The target is a peptidase inhibitor family I36 protein from Streptomyces.

Target sequence: MRMTRTALAGLAAGAAVAATIALPGTASAAPSGCLEEYICFYSGKDYSGDRCIWSQADPDWQKGNIKCSWADDKNVKSVFNNGTGSTFSGVAYYLEKDYKDRVGCTKQGKGGNLAGTYKVRSHRWIDGSCGS

Starting binder sequence: QRVRLRSGGAFSVELELDLDPGESPRERARAIAAALAEAARADWDREQRKRGNKNNDPEQKRQYVRAVARLAARALAKVLGLPPEERRRMLRLL

Predicted complex (target, then binder):
């Protein structure tokens, strides 16, 4: 997926060269907008609907600097973990703030749909068991 | 000069660069950083429209825009052969 913006207006006498450059390390297993090193949560299946993204843990999605306002009312239905490296096994996510009541974990480089009805309230990277 | 940067479908940034040989590396880094930030904001807006999202959490947008602009800056600096100091300056501004 791509978005294109042209800033040039009016008559231009100069030569315009359009070049498309593929960025390294970006083979697309990740959904559009789920950037490298981010965890991405979605209100719809198959990475559809509303989205919230983080590059760090968040103990309370409804307070603090980064919020995910829709998750107060909507279930998280899919998750993609675009993390790399081996320091962490994955991202765990929880029904309550402060990492209480873990309902899932998504391994580094993996994603999928959630079967349950979960209004997620916090998440963090973990180095323990992420499950299957 | 127009440059389009793509990340395998994760994002696509296009910007128009008016490279002036008389500009200092500092001036050029500032101009490119501003153009990249604007292009990253456009990518966010386009993505939101595609999703039909009305999510207006401003920090969600800020972290996305910063991340896209920084990825594009690294790629652009390599393509244009910019000196390492100019690359660092662009990243500090983003």
């Amino acid at each position: 997926m791509r978005m294109t913006r042209t800033a040039l207006a009016g008559l231009a006498a100069g030569a315009a060269v359009a070049a498309t450059i593929a960025l390294p390390g970006t083979a697309s297993a990740a959904p559009s907008g789920c950037l490298e090193e981010y965890i991405c949560f979605y209100s719809g299946k198959d990475y559809s609907g509303d989205r919230c993204i983080w590059s760090q843990a968040d103990p309370d999605w409804q307070k603090g600097n980064i919020k995910c306002s829709w998750a107060d009312d909507k279930n998280v239905k899919s998750v993609f973990n675009n993390g790399t490296g081996s320091t962490f096994s994955g991202v765990a996510y929880y029904l309550e703030k402060d990492y209480k009541d873990r309902v899932g974990c998504t391994k580094q480089g993996k994603g999928g749909n959630l079967a349950g009805t979960y209004k997620v309230r916090s998440h963090r990277w973990i180095d323990g068991s992420c499950g299957s | 000069q127009r440059v389009r940067l793509r990340s395998g479908g994760a994002f696509s940034v296009e910007l128009e660069l008016d490279l002036d040989p008389g500009e200092s590396p500092r001036e050029r880094a500032r101009a490119i950083a501003a153009a990249l930030a604007e292009a990253a904001r456009a990518d966010w807006d386009r993505e939101q429209r595609k999703r039909g999202n009305k999510n207006n959490d401003p920090e969600q947008k800020r972290q996305y825009v910063r991340a896209v602009a920084r990825l594009a800056a690294r790629a652009l600096a390599k393509v244009l052969g910019l000196p390492p100091e100019e690359r660092r300056r662009m990243l500090r501004l983003l």

Every structure and outcome here reflects a computed view of the interface, and none was measured in a lab.

## Variant 1: A10W

Next to the starting design, the A10W variant was predicted to bind the target worse. Ala10, in the binder's second strand, had made a backbone-to-backbone hydrogen bond with target Gly33. With tryptophan there, the binder could not be placed with confidence, perhaps because the indole was too bulky so close to the target backbone. The starting design remained the running best.

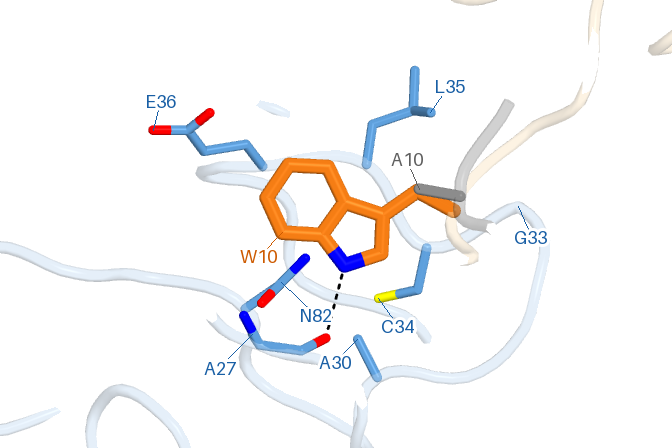
A10W near target Ala30, Gly33 and Leu35, with the old side chain in gray, the new one in orange and target residues in blue. Each close-up shows one of several predicted models, with close polar atoms joined by dashes; the description keeps to bonds found in a majority of the models.

## Variant 2: N53K

The binder with N53K was expected to bind far more avidly than the running best. Asn53, in a binder loop, had rested against target Asp50, whereas Lys53 made no lasting contact. The pose shifted, and binder Asp57 gained packing against target Ser69. No salt bridge to Asp50 appeared, so the benefit may have come from repositioning the loop. N53K was carried forward.

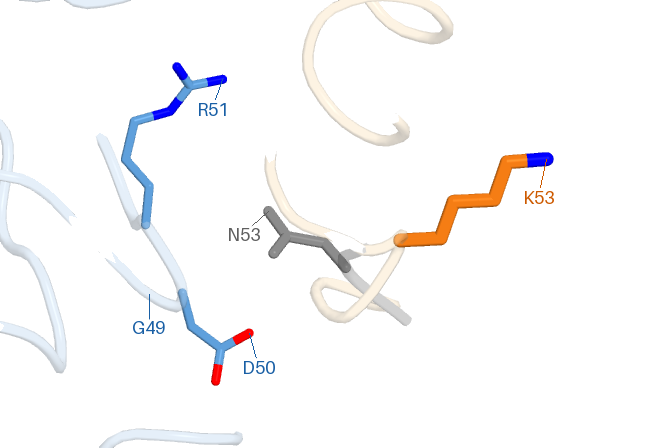
N53K beside target Gly49, Asp50 and Arg51.

## Variant 3: L71R

With L71R, the modelled complex seemed far more loosely bound. Leu71, in the binder's second helix, had no steady partner. Arg71 lay against target Glu36, forming a salt bridge and hydrogen bonding to its backbone, while the pose moved and binder Phe11 lost its packing on target Leu35. The new contacts looked favorable and did not explain the setback. Leu71 stayed.

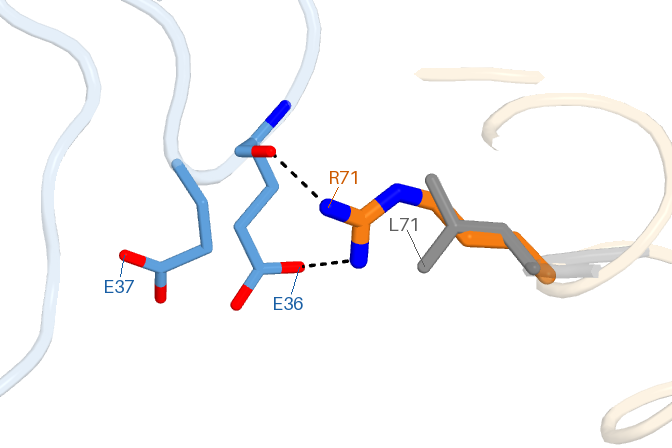
L71R near target Glu36 and Glu37, with the old binder laid onto the new pose.

## Variant 4: E59R

The E59R variant looked like a far worse binder than the running best in the prediction. Glu59, in the binder's second helix, had packed against target Asn65 and Ile66. Arginine kept that packing and hydrogen bonded to the backbone of target Gly64 and Asn65, but brought a positive charge close to target Lys67.

Elsewhere, binder Gln63 gained contact with target Tyr38, while binder Asp57 lost its hydrogen bonds and packing with target Ser69. Repulsion and the loss of that loop anchor plausibly outweighed the gains, and the substitution was dropped.

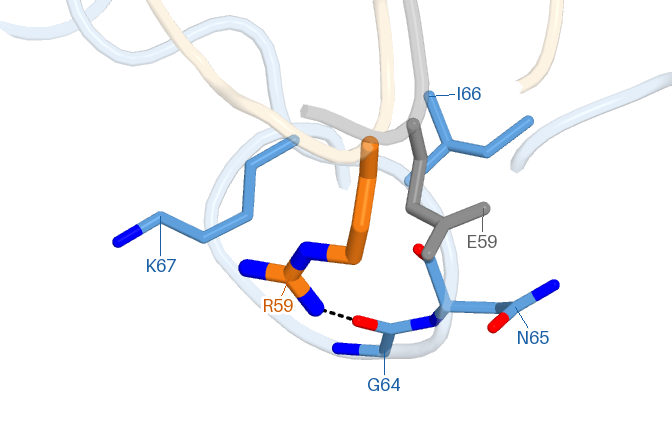
E59R alongside target Gly64, Asn65, Ile66 and Lys67.

## Variant 5: F11L and R51K

Compared with the running best, the variant with F11L and R51K was predicted to bind much worse. Phe11, in the binder's second strand, had covered target Leu23 and Leu35. Binder Arg51, in the first helix, had lain against target Tyr42 and the target's own Arg51, hydrogen bonding to the backbone of target Tyr47 and Gly49. Both substitutions were conservative, yet no reliable pose emerged. This pair alone could not show which was responsible, and neither was kept.

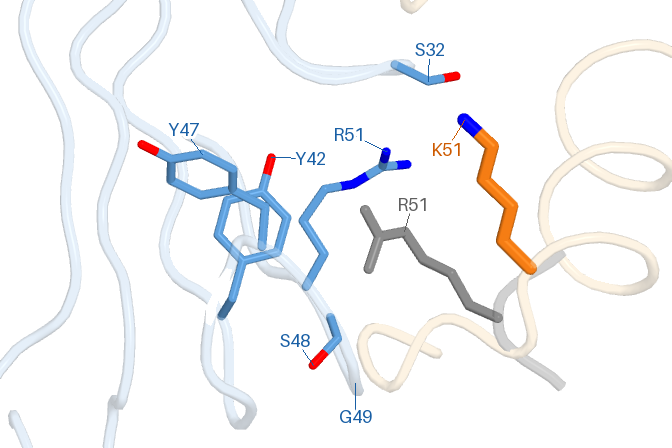
R51K near target Tyr42, Tyr47, Gly49 and Arg51, with the variant laid onto the earlier design's pose.

## Variant 6: F11L

The binder with F11L alone was expected to bind far less avidly than the running best. Its placement was again uncertain, so this substitution was enough to cause a large loss, leaving the effect of R51K unknown. Leucine is hydrophobic but smaller than phenylalanine, and it probably could not span target Leu23 and Leu35 as the ring had. Phe11 was retained.

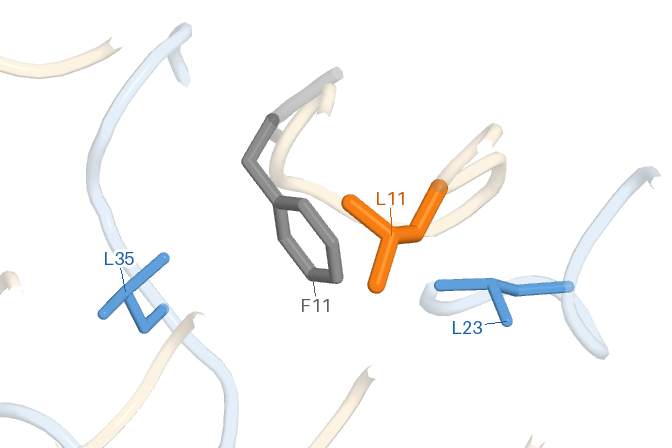
F11L with target Leu23 and Leu35, the variant superimposed on the earlier design's pose.

## Variant 7: R4E and A10Q

With R4E and A10Q, the computed complex seemed about as tightly bound as the running best. In the binder's first strand, Glu4 kept the backbone pairing with target Ala19, but lost the pairing with Ile21 and the packing against Thr20. Binder Gln10 kept its backbone bond to target Gly33, and added packing on target Ala30 and hydrogen bonds to Asn82 and the Glu36 backbone.

The pose shifted, and binder Lys50 lost a hydrogen bond to target Ser32. Gains and losses may have cancelled, though neither substitution was tested alone. Neither was carried forward.

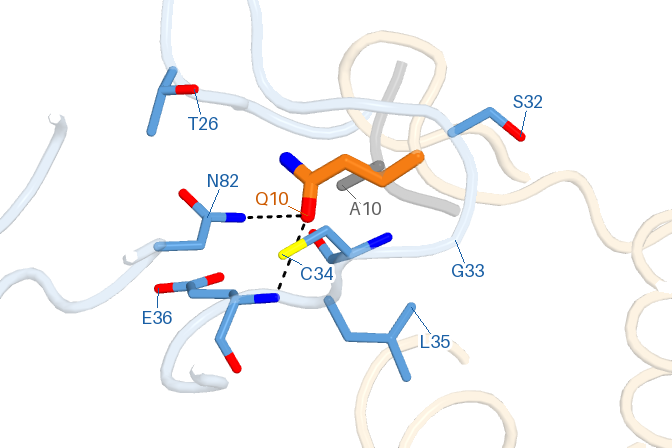
A10Q among target Gly33, Leu35, Glu36 and Asn82.

## Variant 8: Q1I

As modelled, the Q1I variant looked like neither a better nor a worse binder than the running best. Gln1, at the binder's N terminus, had no stable contact, and Ile1 only grazed target Val17. The pose moved and binder Arg6 picked up packing against target Thr20. A glancing contact at a chain end probably buries too little surface to matter, and Gln1 stayed.

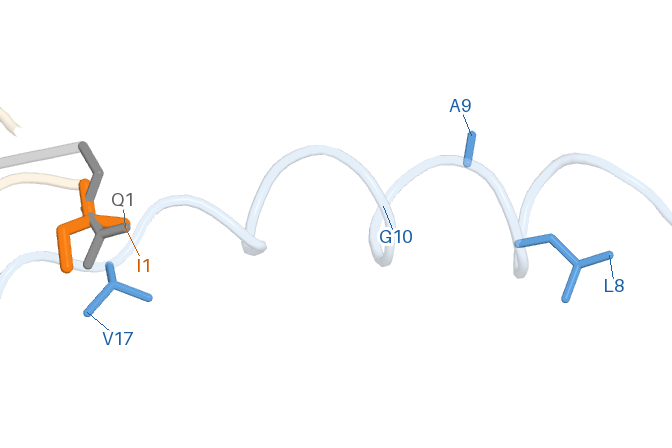
Q1I near target Leu8, Ala9, Gly10 and Val17.

## Variant 9: L5F and A67L

Next to the running best, the variant with L5F and A67L was predicted to bind far worse. Leu5, in the binder's first strand, had sat against target Ile21, and Ala67, in its second helix, against target Tyr38. Enlarging both left no dependable binding mode. Crowding at either site could have been the cause, and both substitutions were discarded.

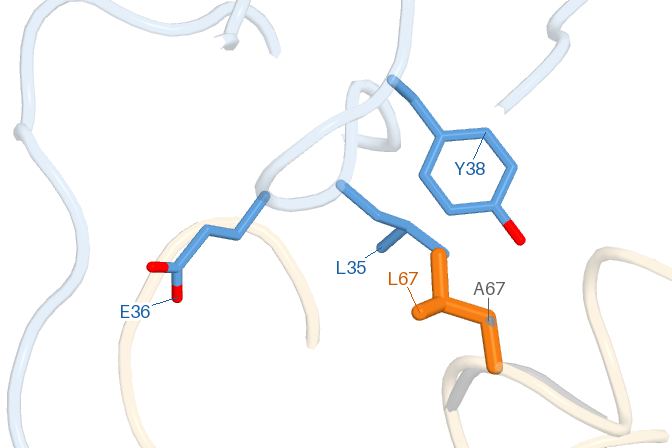
A67L near target Leu35, Glu36 and Tyr38, with the variant placed on the earlier design's pose.

## Variant 10: R51W

The binder with R51W was expected to bind much less avidly than the running best. Tryptophan removed a positive charge from beside target Arg51, but no convincing pose remained. Binder Arg51 had combined packing on target Tyr42 with hydrogen bonds to the backbone of target Tyr47 and Gly49. A rigid indole probably could not reproduce that reach and bonding, and arginine was kept.

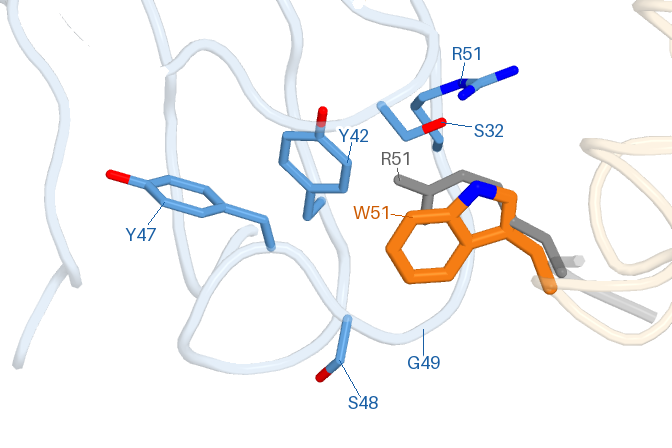
R51W beside target Tyr42, Tyr47, Gly49 and Arg51.

## Variant 11: L5K and E47K

With L5K and E47K, the predicted complex seemed far more loosely bound, and its arrangement was uncertain. Glu47, in the binder's first helix, had packed against and hydrogen bonded to target Ser32, and formed a salt bridge with target Arg51. Lysine there would turn attraction into repulsion, while binder Lys5 would put a charge against hydrophobic target Ile21. Either could have done the damage, and neither was kept.

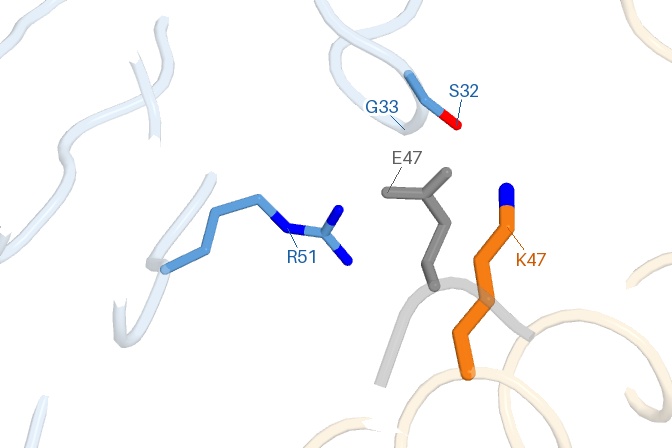
E47K near target Ser32, Gly33 and Arg51.

## Variant 12: A31Q

The A31Q variant looked about equal to the running best in predicted binding. This position in the binder's first helix made no persistent target contact as either alanine or glutamine. Although the pose shifted, the result suited a site outside the interface. Ala31 stayed.

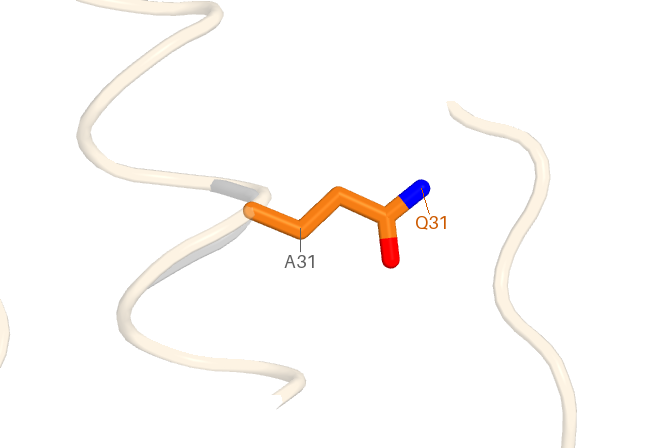
A31Q with the old binder laid onto the new pose and no target residue close enough to draw.

## Variant 13: L5Y and E47N

Against the running best, the variant with L5Y and E47N was predicted to bind far worse. It had no well-defined position on the target. Binder Asn47 could not form the old salt bridge with target Arg51, and binder Tyr5 would bring a larger, more polar group to target Ile21. Positions 5 and 47 had again changed together, so their effects could not be separated. Both substitutions were dropped.

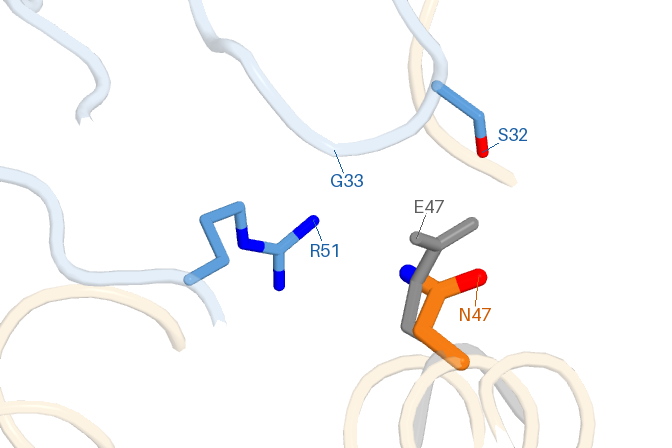
E47N near target Ser32, Gly33 and Arg51, with the variant overlaid on the earlier design's pose.

## Variant 14: Q1V and Y64H

The binder with Q1V and Y64H was expected to bind far less avidly than the running best, and it gave no trustworthy pose. Tyr64, in the binder's second helix, had nestled against target Gly33, Leu35 and Ile53, a nonpolar patch that the smaller, more polar histidine may cover poorly. Since binder position 1 had tolerated isoleucine, Y64H was the likelier cause, though it was not isolated. Neither was kept.

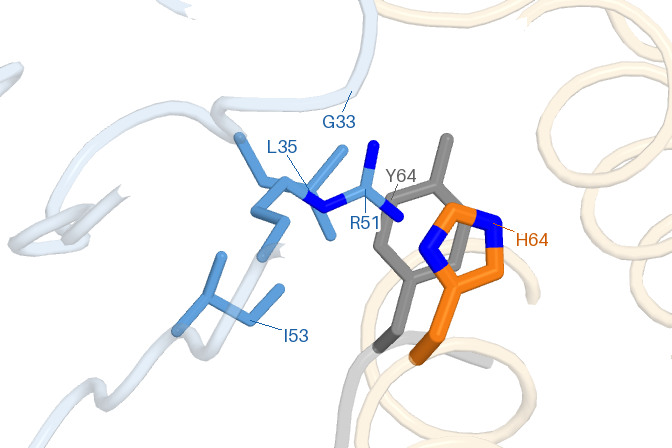
Y64H among target Gly33, Leu35, Arg51 and Ile53.

## Variant 15: G9L

With G9L, the modelled complex seemed much more loosely bound. Glycine and leucine at this binder loop position both only brushed target Ser32, and binder Gln1 gained packing on target Val17, so the contacts did not explain the loss. The loop may need backbone angles that glycine adopts more easily. Gly9 was retained.

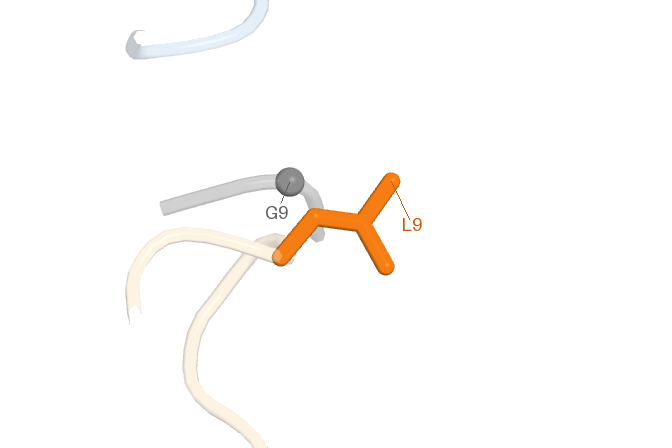
G9L, with no target residue near enough to be shown.

## Variant 16: A10V

In the prediction, the A10V variant looked like a better binder than the running best. Val10 preserved the backbone hydrogen bond with target Gly33 and added packing against target Ala30, Gly33 and Leu35. As the pose shifted, binder Arg6 gained contact with target Thr20, and binder Phe11 lost contact with target Leu35. A compact, branched side chain apparently filled space that alanine left open and tryptophan may have overfilled. A10V joined N53K in the running best.

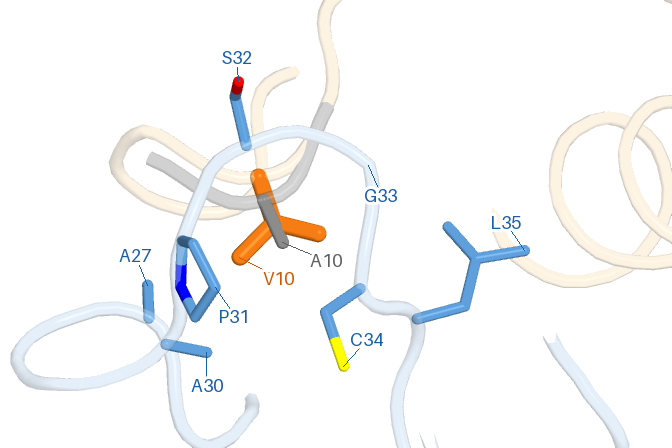
A10V beside target Ala30, Gly33, Cys34 and Leu35.

## Variant 17: L71R on the Val10 background

Next to the updated running best, the L71R variant was predicted to bind far worse. Binder Leu71 had by now been in light contact with target Leu23 and Glu36, and with arginine the binder could not be reliably positioned. Such faint contacts hardly accounted for so large a drop. The substitution was not kept.

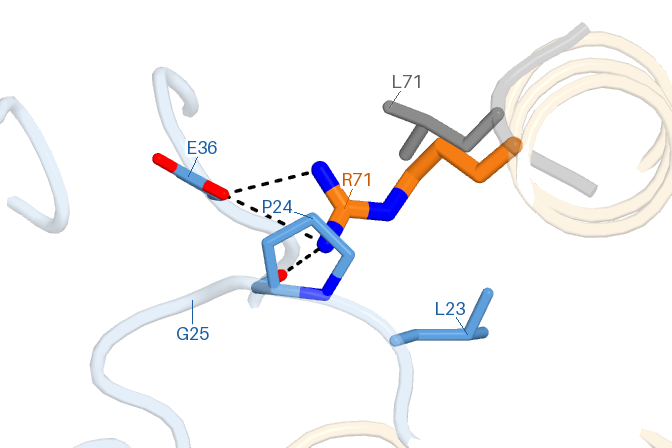
L71R near target Leu23, Pro24, Gly25 and Glu36.

## Variant 18: W44Q and L71R

The binder with W44Q and L71R was expected to bind more avidly than the running best. In the binder's first helix, Gln44 only skimmed target Arg51, as Trp44 had. Binder Arg71 replaced leucine's faint contacts with a hydrogen bond to the backbone of target Glu36.

Only W44Q separated this variant from the previous one, so it made the difference when Arg71 was present, although its contacts did not reveal why. Whether Arg71 itself helped was unclear, because W44Q was never tried alone and the same Glu36 bond had accompanied a large loss in variant 3. Both substitutions were carried forward.

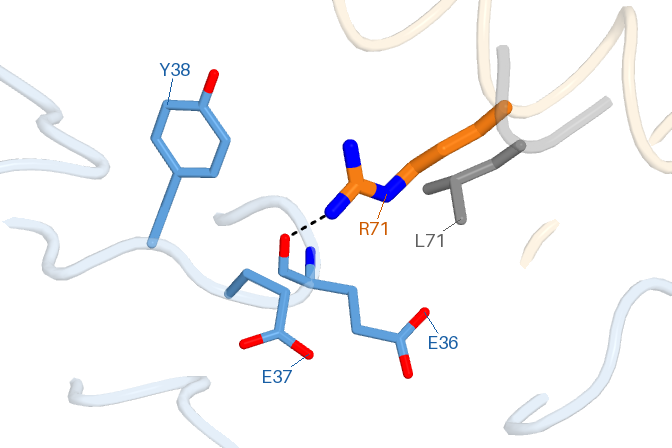
L71R alongside target Glu36, Glu37 and Tyr38.

## Variant 19: Q60Y

With Q60Y, the computed complex seemed far more loosely bound. Gln60, in the binder's second helix, had packed against target Cys52 and Ile66 while hydrogen bonding to the backbone of target Ile53 and Lys67. Tyrosine left no credible pose, probably because its ring could neither fit that space nor mimic the amide's bonding geometry. Gln60 stayed.

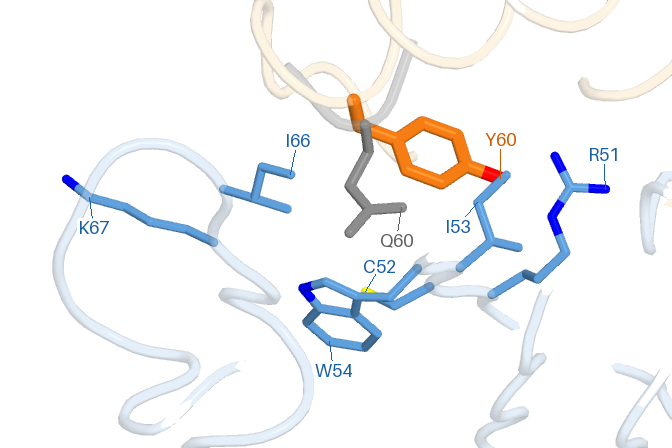
Q60Y near target Cys52, Ile53, Ile66 and Lys67, with the variant laid onto the earlier design's pose.

## The overall best and what this target wants

The overall best was variant 18, carrying A10V, W44Q, N53K and L71R. It was predicted to bind far better than the starting design, with a confidently modelled interface.

Final binder sequence: QRVRLRSGGVFSVELELDLDPGESPRERARAIAAALAEAARADQDREQRKRGKKNNDPEQKRQYVRAVARRAARALAKVLGLPPEERRRMLRLL

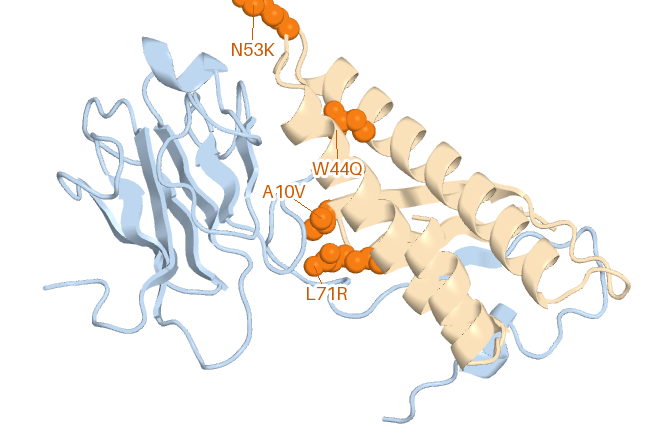
The whole final complex, with the target in pale blue, the binder in pale orange and side chains that differ from the start as orange spheres.

The predictions favored a binder whose first strand paired its backbone, at positions 2, 4 and 6, with target Ala19, Ile21 and Leu23. Binder Leu5, Phe11, Tyr64, Val68, Ala75 and Val79 covered the hydrophobic surface of target Ile21, Leu23, Leu35 and Ile53, while binder Ala67 met target Tyr38. Single substitutions supported glycine at binder position 9, a compact hydrophobic residue at 10 and an aromatic ring at 11. The case for Leu5, Tyr64 and Ala67 rested on paired substitutions.

Among polar contacts, the predictions favored binder Arg51 and Gln60, whose side chains bonded to the target backbone, and glutamate over arginine at position 59, near target Lys67. The best design also held binder Asp57 against target Ser69, and binder Glu47 against target Ser32 and Arg51. Binder Lys53 was favored without a direct contact, and Arg71 only together with Gln44.

The changes to avoid, by these predictions, were bulky aromatics at binder positions 10, 51 and 60, leucine at 9 or 11, and a positive charge at 59. Added salt bridges or hydrogen bonds did not by themselves signal stronger predicted binding.